A patch of protein surface that mixes charged and nonpolar side chains poses a double problem: a partner must cover the nonpolar groups while compensating any charges that it strips of water. The target here, a bacterial DUF4160 domain-containing protein, presents such a patch to a helical minibinder of 81 residues. All structures and binding effects described here are predicted by computation, not measured in a laboratory.

Target sequence: MPTISMFYGIIIRMYCAPKEHAPSHFHAYYGDYKAVIDINNCELIEGELPKKQLRLVMAWAELHKEELAANWRLAMESELPFKIEPLK

Starting binder sequence: GESRKAKLARTFLEMAKEFLSKKNYEKFMKKYSFEDVLEAFEEPKPKLEEALLGDMVAGIDDDRREDFVSIFKRFKEIAQQ

Predicted complex (target, then binder):
């Protein structure tokens, strides 16, 4: 699962060749926490992150929504998703 | 089959519909063929690339243009790997 961004100890990853029926999403990791985030709605679908890290992920996802959607389209075509700029 | 680069160019054009109104997308596709877009993707052709990207960007809201240009460059980089 390729890493597409990292910031403030958070790792963002996206599957290559995700399942056809899955909603568009990415994975966020912080220490032993992991979460699945819906791209379209910027909502937590599964797992958890501490409150601060979740806010940072949601801000980053909102800022990069178009790039995340483009990455998902690439992943659906079995291409490696591209790196997205970290949250500043 | 369709080449990998052609698939990437088509995927980019489908994504571009999220940035352009239907009217502006159709206007762009009347001026440029898919083959023009594919050629701009496959080879370093700065004049063709600049013209295509400039014409697309003209139909995109100012606050989204930088993201669009960034995405184009990423797709092109992937196509050349």
């Amino acid at each position: 699962m390729p890493t597409i961004s990292m910031f403030y100890g958070i790792i963002i990853r996206m599957y290559c060749a995700p399942k056809e029926h899955a909603p568009s999403h990415f994975h966020a990791y912080y220490g032993d926490y992991k979460a699945v985030i819906d791209i379209n709605n910027c909502e937590l679908i599964e797992g958890e992150l501490p409150k601060k890290q979740l806010r940072l992920v949601m801000a980053w996802a909102e800022l990069h929504k178009e790039e995340l959607a483009a990455n998902w389209r690439l992943a659906m075509e079995s291409e490696l998703p591209f790196k997205i700029e970290p949250l500043k | 089959g369709e080449s990998r680069k052609a698939k990437l160019a088509r995927t980019f054009l489908e994504m571009a519909k999220e940035f352009l109104s239907k009217k502006n997308y159709e206007k762009f596709m009347k001026k440029y063929s898919f083959e023009d877009v594919l050629e701009a993707f496959e080879e370093p052709k700065p004049k063709l690339e600049e013209a295509l990207l400039g014409d697309m960007v003209a139909g995109i809201d100012d606050d989204r243009r930088e993201d669009f240009v960034s995405i184009f460059k990423r797709f092109k980089e992937i196509a050349q790997q």

Each round makes one or more replacements in the running best, which is initially the starting design.

Round 1 puts lysine in place of Arg74, in binder helix 5, after which the binder is predicted to bind far more tightly. The starting design cannot be placed on the target with confidence, whereas Lys74 lies against target Phe82 and donates a hydrogen bond to the backbone of target Lys83. Its slender chain and compact amine may fit this loop better than arginine's broad guanidinium group. Lys74 is carried forward.

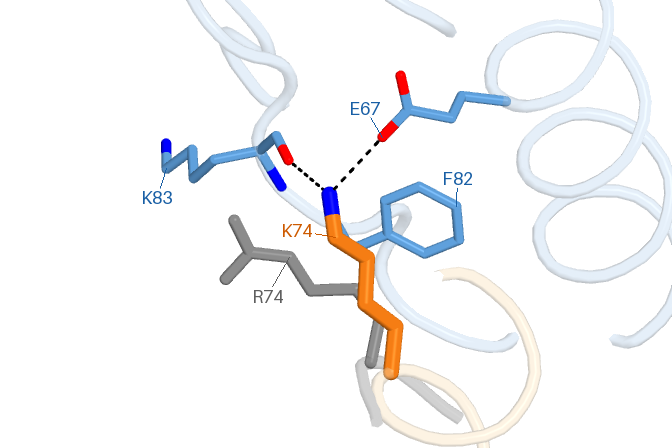
Lysine (orange) in place of binder Arg74 (gray), with target Glu67, Phe82 and Lys83 in blue. Each close-up shows one of several predicted models, with close polar atoms joined by dashes; the text follows the consensus of the predictions, so the two can differ.

Round 2 tests glutamine in place of Thr11, in helix 1, and the prediction is, in a word, worse. Threonine rests against target Arg73, while glutamine contacts and hydrogen-bonds to both Arg73 and Glu77. Although helix 5 also gains contacts, binder Lys7 loses its hydrogen bond to the target Glu77 backbone and its packing against Glu77 and Glu79. The longer side chain may gain its bonds at a neighbor's expense, and Thr11 stays.

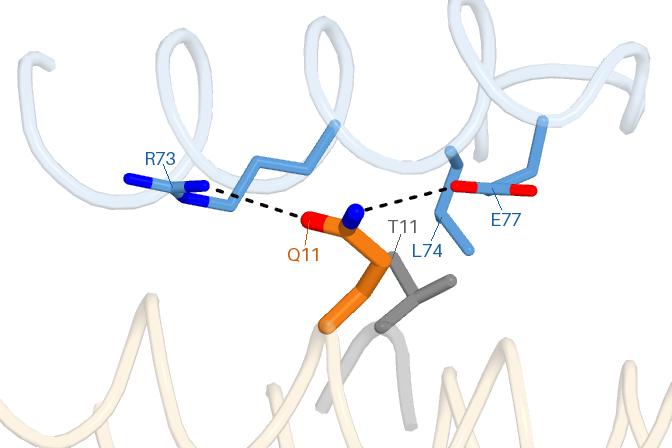
Glutamine in place of binder Thr11, with target Arg73, Leu74 and Glu77.

In round 3, the predicted affinity with glycine in place of Lys7 falls far below that of the running best. This helix 1 lysine lies along target Glu77 and Glu79, bonding to the backbone of the first and forming a salt bridge with the second. The variant has no reliable placement. Glycine removes the side chain behind those interactions and may also loosen the helix.

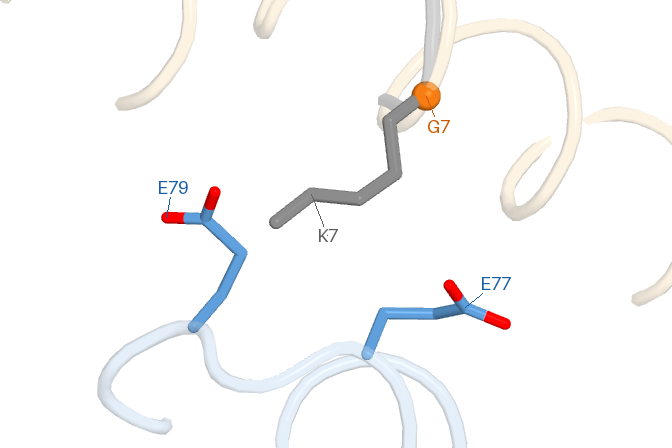
Glycine in place of binder Lys7, overlaid on the earlier complex, with target Glu77 and Glu79.

With valine in place of Ile71 in round 4, the binder is expected to bind much more loosely. Isoleucine extends from helix 5 to target Glu66, Glu67 and Ala70, and with valine the binding geometry becomes uncertain. Valine is only one carbon smaller, which suggests that the space against this target helix must be closely filled.

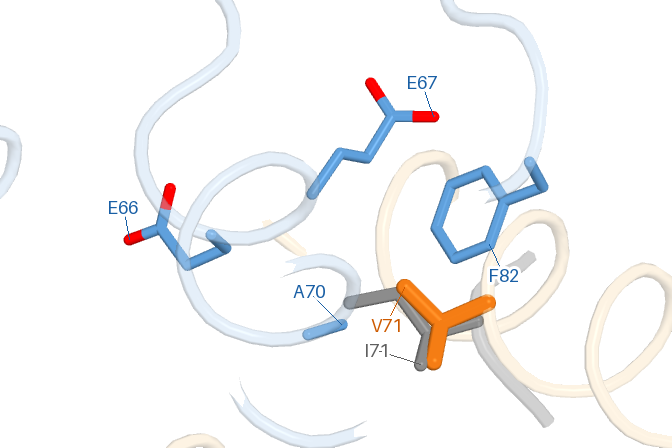
Valine in place of binder Ile71, with target Glu66, Glu67, Ala70 and Phe82.

Round 5 combines tyrosine in place of Glu18 with methionine in place of Ile78, and the computed verdict is worse. Glu18, in helix 1, forms a salt bridge with target Arg73, while Ile78, in helix 5, grazes target Leu74, Glu79, Leu80 and Phe82. Neither new residue keeps a consistent contact. The lost charge pair is a plausible cause, but the two effects cannot be separated.

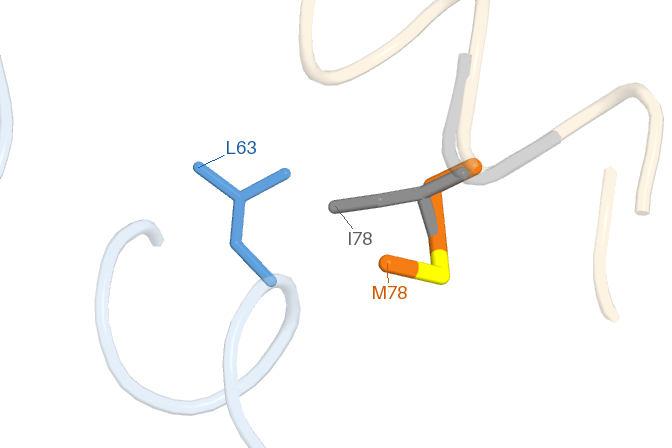
Methionine in place of binder Ile78, with the earlier binder overlaid on the new complex and target Leu63 drawn.

In round 6, the expected affinity with glutamate in place of Met15 and isoleucine in place of Lys74 trails that of the running best by a wide margin. Met15, in helix 1, covers target Ala70 and Arg73, and Lys74 holds the target loop at Phe82 and Lys83. No dependable complex emerges for the variant. A charge beside the nonpolar Ala70, the loss of the lysine, or both could be responsible.

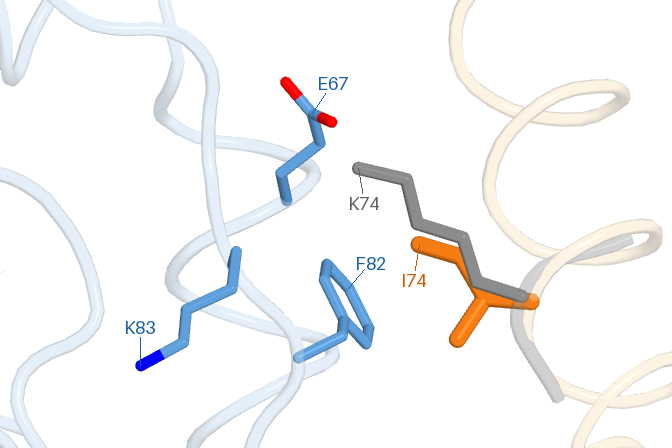
Isoleucine in place of binder Lys74, overlaid on the earlier complex, with target Glu67, Phe82 and Lys83.

After round 7 puts lysine in place of Ile78, the binder is predicted to bind more tightly. Where isoleucine makes only glancing contacts, lysine settles against target Leu74 and hydrogen-bonds to the backbone of target Leu80. Its reach appears to suit a spot where a nonpolar side chain adjoins an available loop carbonyl. Lys78 joins Lys74 in the running best.

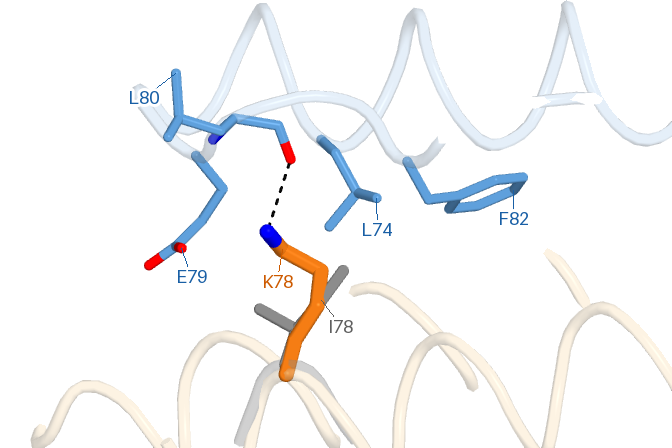
Lysine in place of binder Ile78, with target Leu74, Glu79, Leu80 and Phe82.

For valine in place of Lys74, in round 8, the prediction comes down to two words: far worse. The lysine's contacts with target Phe82 and the Lys83 backbone give way to a complex too uncertain to interpret. A short, branched side chain probably cannot span the same distance, and it has no hydrogen-bond donor.

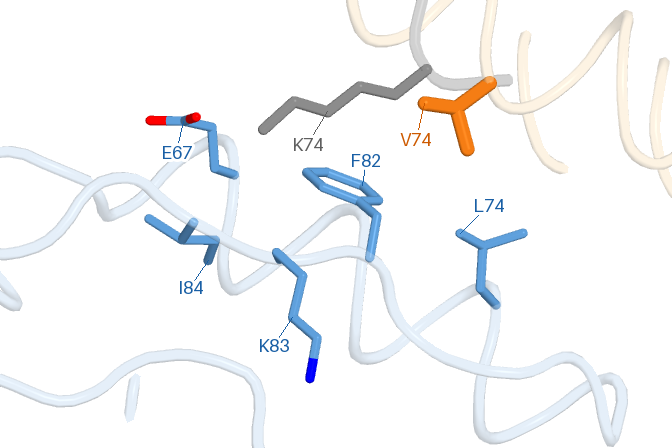
Valine in place of binder Lys74, with target Glu67, Leu74, Phe82, Lys83 and Ile84.

In round 9, the modelled affinity conferred by alanine in place of Lys74 lies far below that of the running best. The binder again lacks a well-defined position on the target. Because alanine favors helices, the loss more plausibly reflects the missing lysine side chain at target Phe82 and Lys83 than a weakened helix 5.

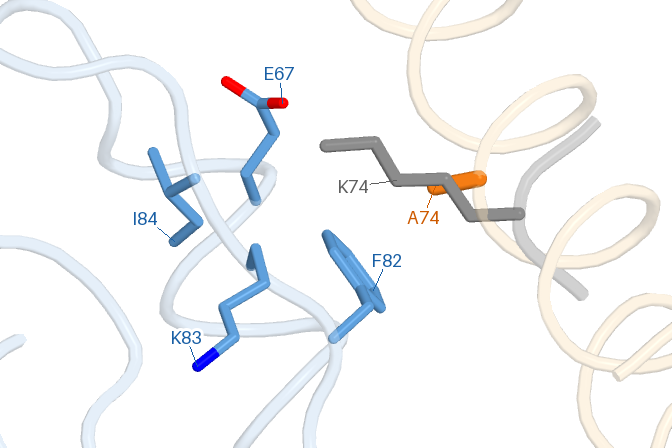
Alanine in place of binder Lys74, with target Glu67, Phe82, Lys83 and Ile84.

With threonine in place of Asp67 in round 10, the binder is expected to bind more tightly. The aspartate, in helix 5, holds a negative charge close to target Glu67. Threonine is neutral and only brushes target Glu66 and Glu67, so the benefit probably comes from relieving repulsion more than from new packing. Thr67 is carried forward.

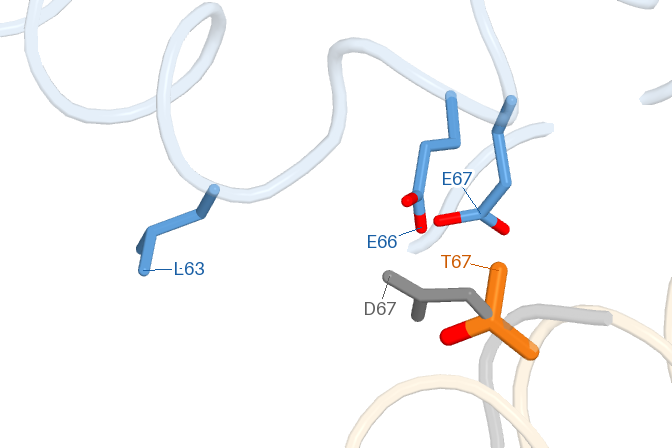
Threonine in place of binder Asp67, with target Leu63, Glu66 and Glu67.

Round 11 tests serine in place of Ile71, and the predicted result is, in short, much worse. Isoleucine sits against target Glu67 and Ala70, whereas serine scarcely reaches Glu67. Helix 1 contacts also shift, with some gained and others lost, including the salt bridge from binder Arg10 to target Glu77. Together with the valine result, this points to a need for nonpolar bulk at position 71.

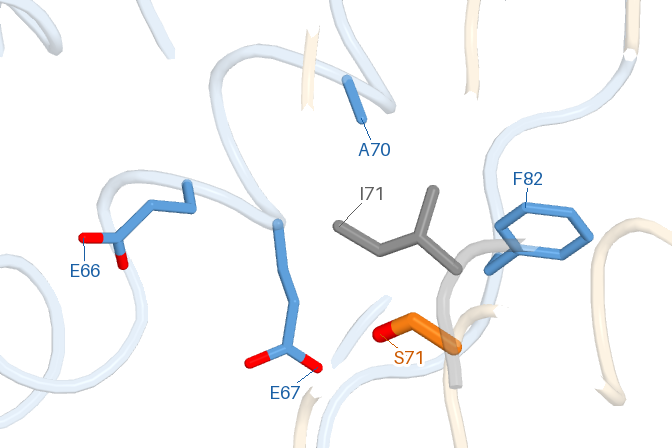
Serine in place of binder Ile71, with target Glu66, Glu67, Ala70 and Phe82.

In round 12, the predicted affinity with leucine in place of Met15 roughly equals that of the running best. Both side chains lie against target Ala70 and Arg73, and their similar size and nonpolar character apparently serve equally well. The running best keeps Met15.

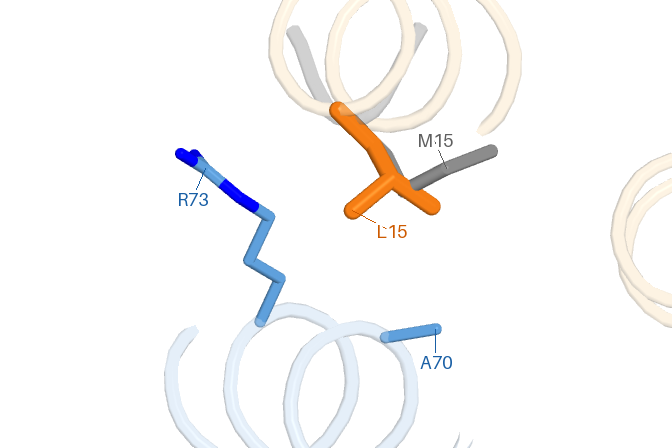
Leucine in place of binder Met15, with target Ala70 and Arg73.

After round 13 puts phenylalanine in place of Arg4 and arginine in place of Lys74, the binder is predicted to bind far more loosely. In the running best, Arg4 in helix 1 pairs with target Glu79, and Lys74 contacts target Phe82, now without its backbone hydrogen bond. The variant cannot be positioned reliably. Round 1 suggests that Arg74 could account for much of the loss, leaving the cost of Phe4 unknown.

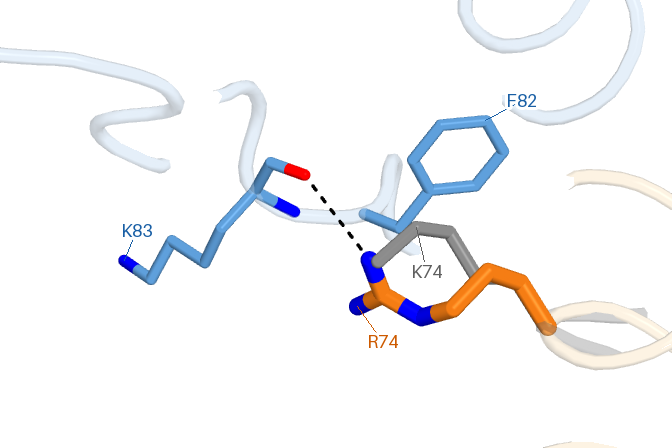
Arginine in place of binder Lys74, with target Phe82 and Lys83.

For leucine in place of Phe75, in round 14, the computed verdict is far worse. Both residues reach from helix 5 to target Leu74, and binder Lys74 even regains its hydrogen bond to the target Lys83 backbone. The contacts do not explain this result. The aromatic ring may fill space or support the binder's fold in a way that leucine cannot.

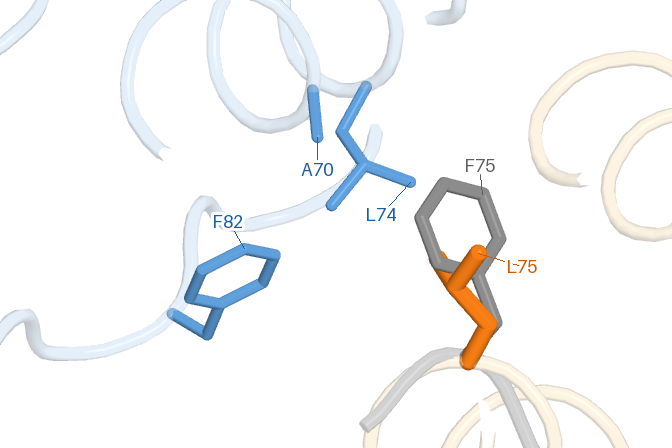
Leucine in place of binder Phe75, with target Ala70, Leu74 and Phe82.

In round 15, the expected affinity with glycine in place of Ala51 and glutamate in place of Arg64 trails that of the running best. Position 51, in helix 4, makes no lasting target contact with either residue. Arg64, in helix 5, forms a salt bridge with target Glu66, while glutamate there finds no stable partner. The charge reversal is a likely cause, although glycine may also destabilize its helix.

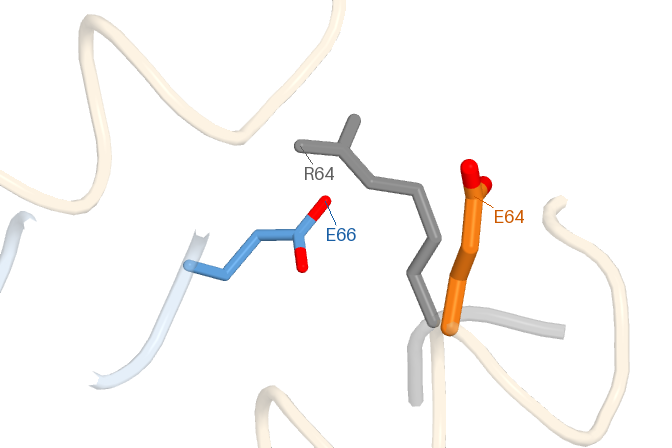
Glutamate in place of binder Arg64, with target Glu66.

Round 16 puts tryptophan in place of Arg10, after which the binder is expected to bind much more weakly. Arg10, in helix 1, pairs with target Glu77, and the variant has no trustworthy bound arrangement. A bulky, neutral indole cannot reproduce that salt bridge and may be hard to accommodate among the surrounding charges.

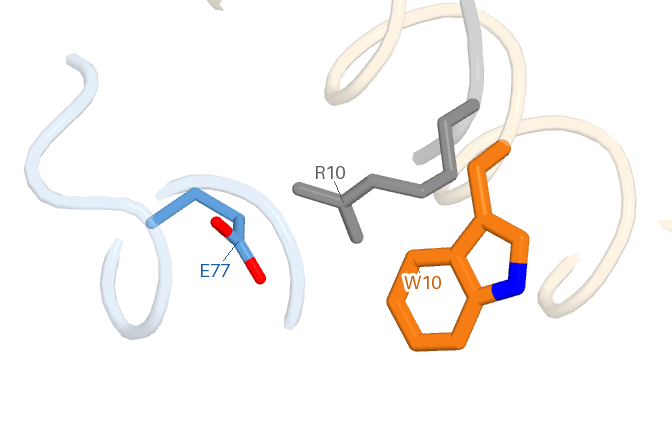
Tryptophan in place of binder Arg10, with target Glu77.

Round 17 combines valine in place of Met15 with proline in place of Asp62, and the prediction is, in a word, better. Valine keeps the contact with target Ala70 but gives up target Arg73, which binder Glu14 now touches. Position 62 has no persistent target contact before or after. Proline might stiffen the beginning of helix 5, and it removes a negative charge from a binder facing an acidic site. Neither replacement is tested alone, and both are carried forward.

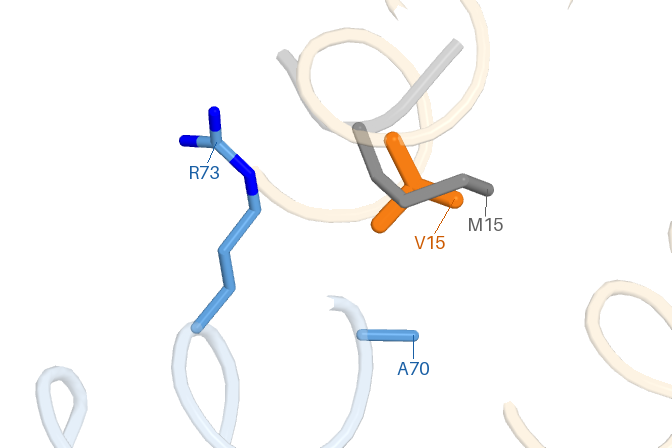
Valine in place of binder Met15, with target Ala70 and Arg73.

In round 18, the modelled affinity conferred by leucine in place of Lys74 falls far short of that of the running best. Leucine lies against target Phe82 as lysine does, so the contacts alone do not account for the loss. Lysine's charge may matter near this acidic surface, although the arginine result implies that shape matters too.

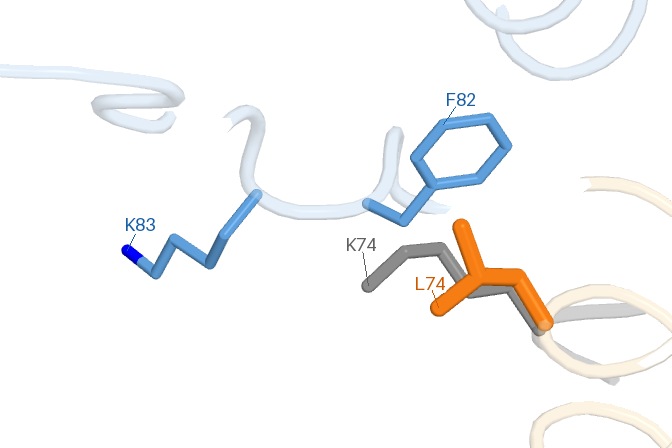
Leucine in place of binder Lys74, with target Phe82 and Lys83.

The best design overall is that of round 17, which is predicted to bind far better than the start and has a confidently modelled interface. It differs from the start by Val15, Pro62, Thr67, Lys74 and Lys78.

Final binder sequence: GESRKAKLARTFLEVAKEFLSKKNYEKFMKKYSFEDVLEAFEEPKPKLEEALLGDMVAGIDPDRRETFVSIFKKFKEKAQQ

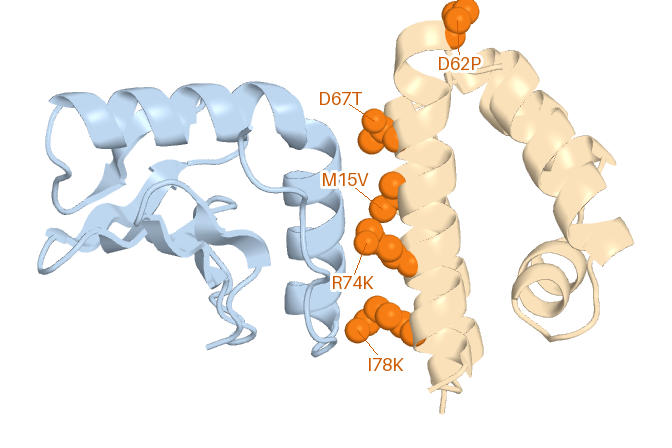
The final complex, with the target in pale blue, the binder in pale orange and the side chains that differ from the start as orange spheres.

The predictions favor a binder that uses helices 1 and 5 to cover target Ala70 and Leu74 and surrounds them with complementary charges. On helix 1, they favor basic side chains at positions 4, 7 and 10, facing target Glu77 and Glu79, with the clearest evidence for Lys7 and Arg10. Threonine is preferred to glutamine at position 11, and position 15 accommodates methionine, leucine or, alongside Pro62, valine. The salt bridges from binder Glu18 to target Arg73 and from binder Arg64 to target Glu66 appear worth keeping, though each is tested only in a paired replacement.

On helix 5, the predictions favor the nonpolar bulk of Ile71 and Phe75, a neutral threonine at position 67, and lysines at positions 74 and 78 to meet the target loop from Glu79 to Lys83. No alternative tried at position 74 matches lysine. They disfavor acidic side chains facing the target's glutamates, smaller residues at positions 71 and 75, and new hydrogen bonds that come at the cost of a neighbor's contacts.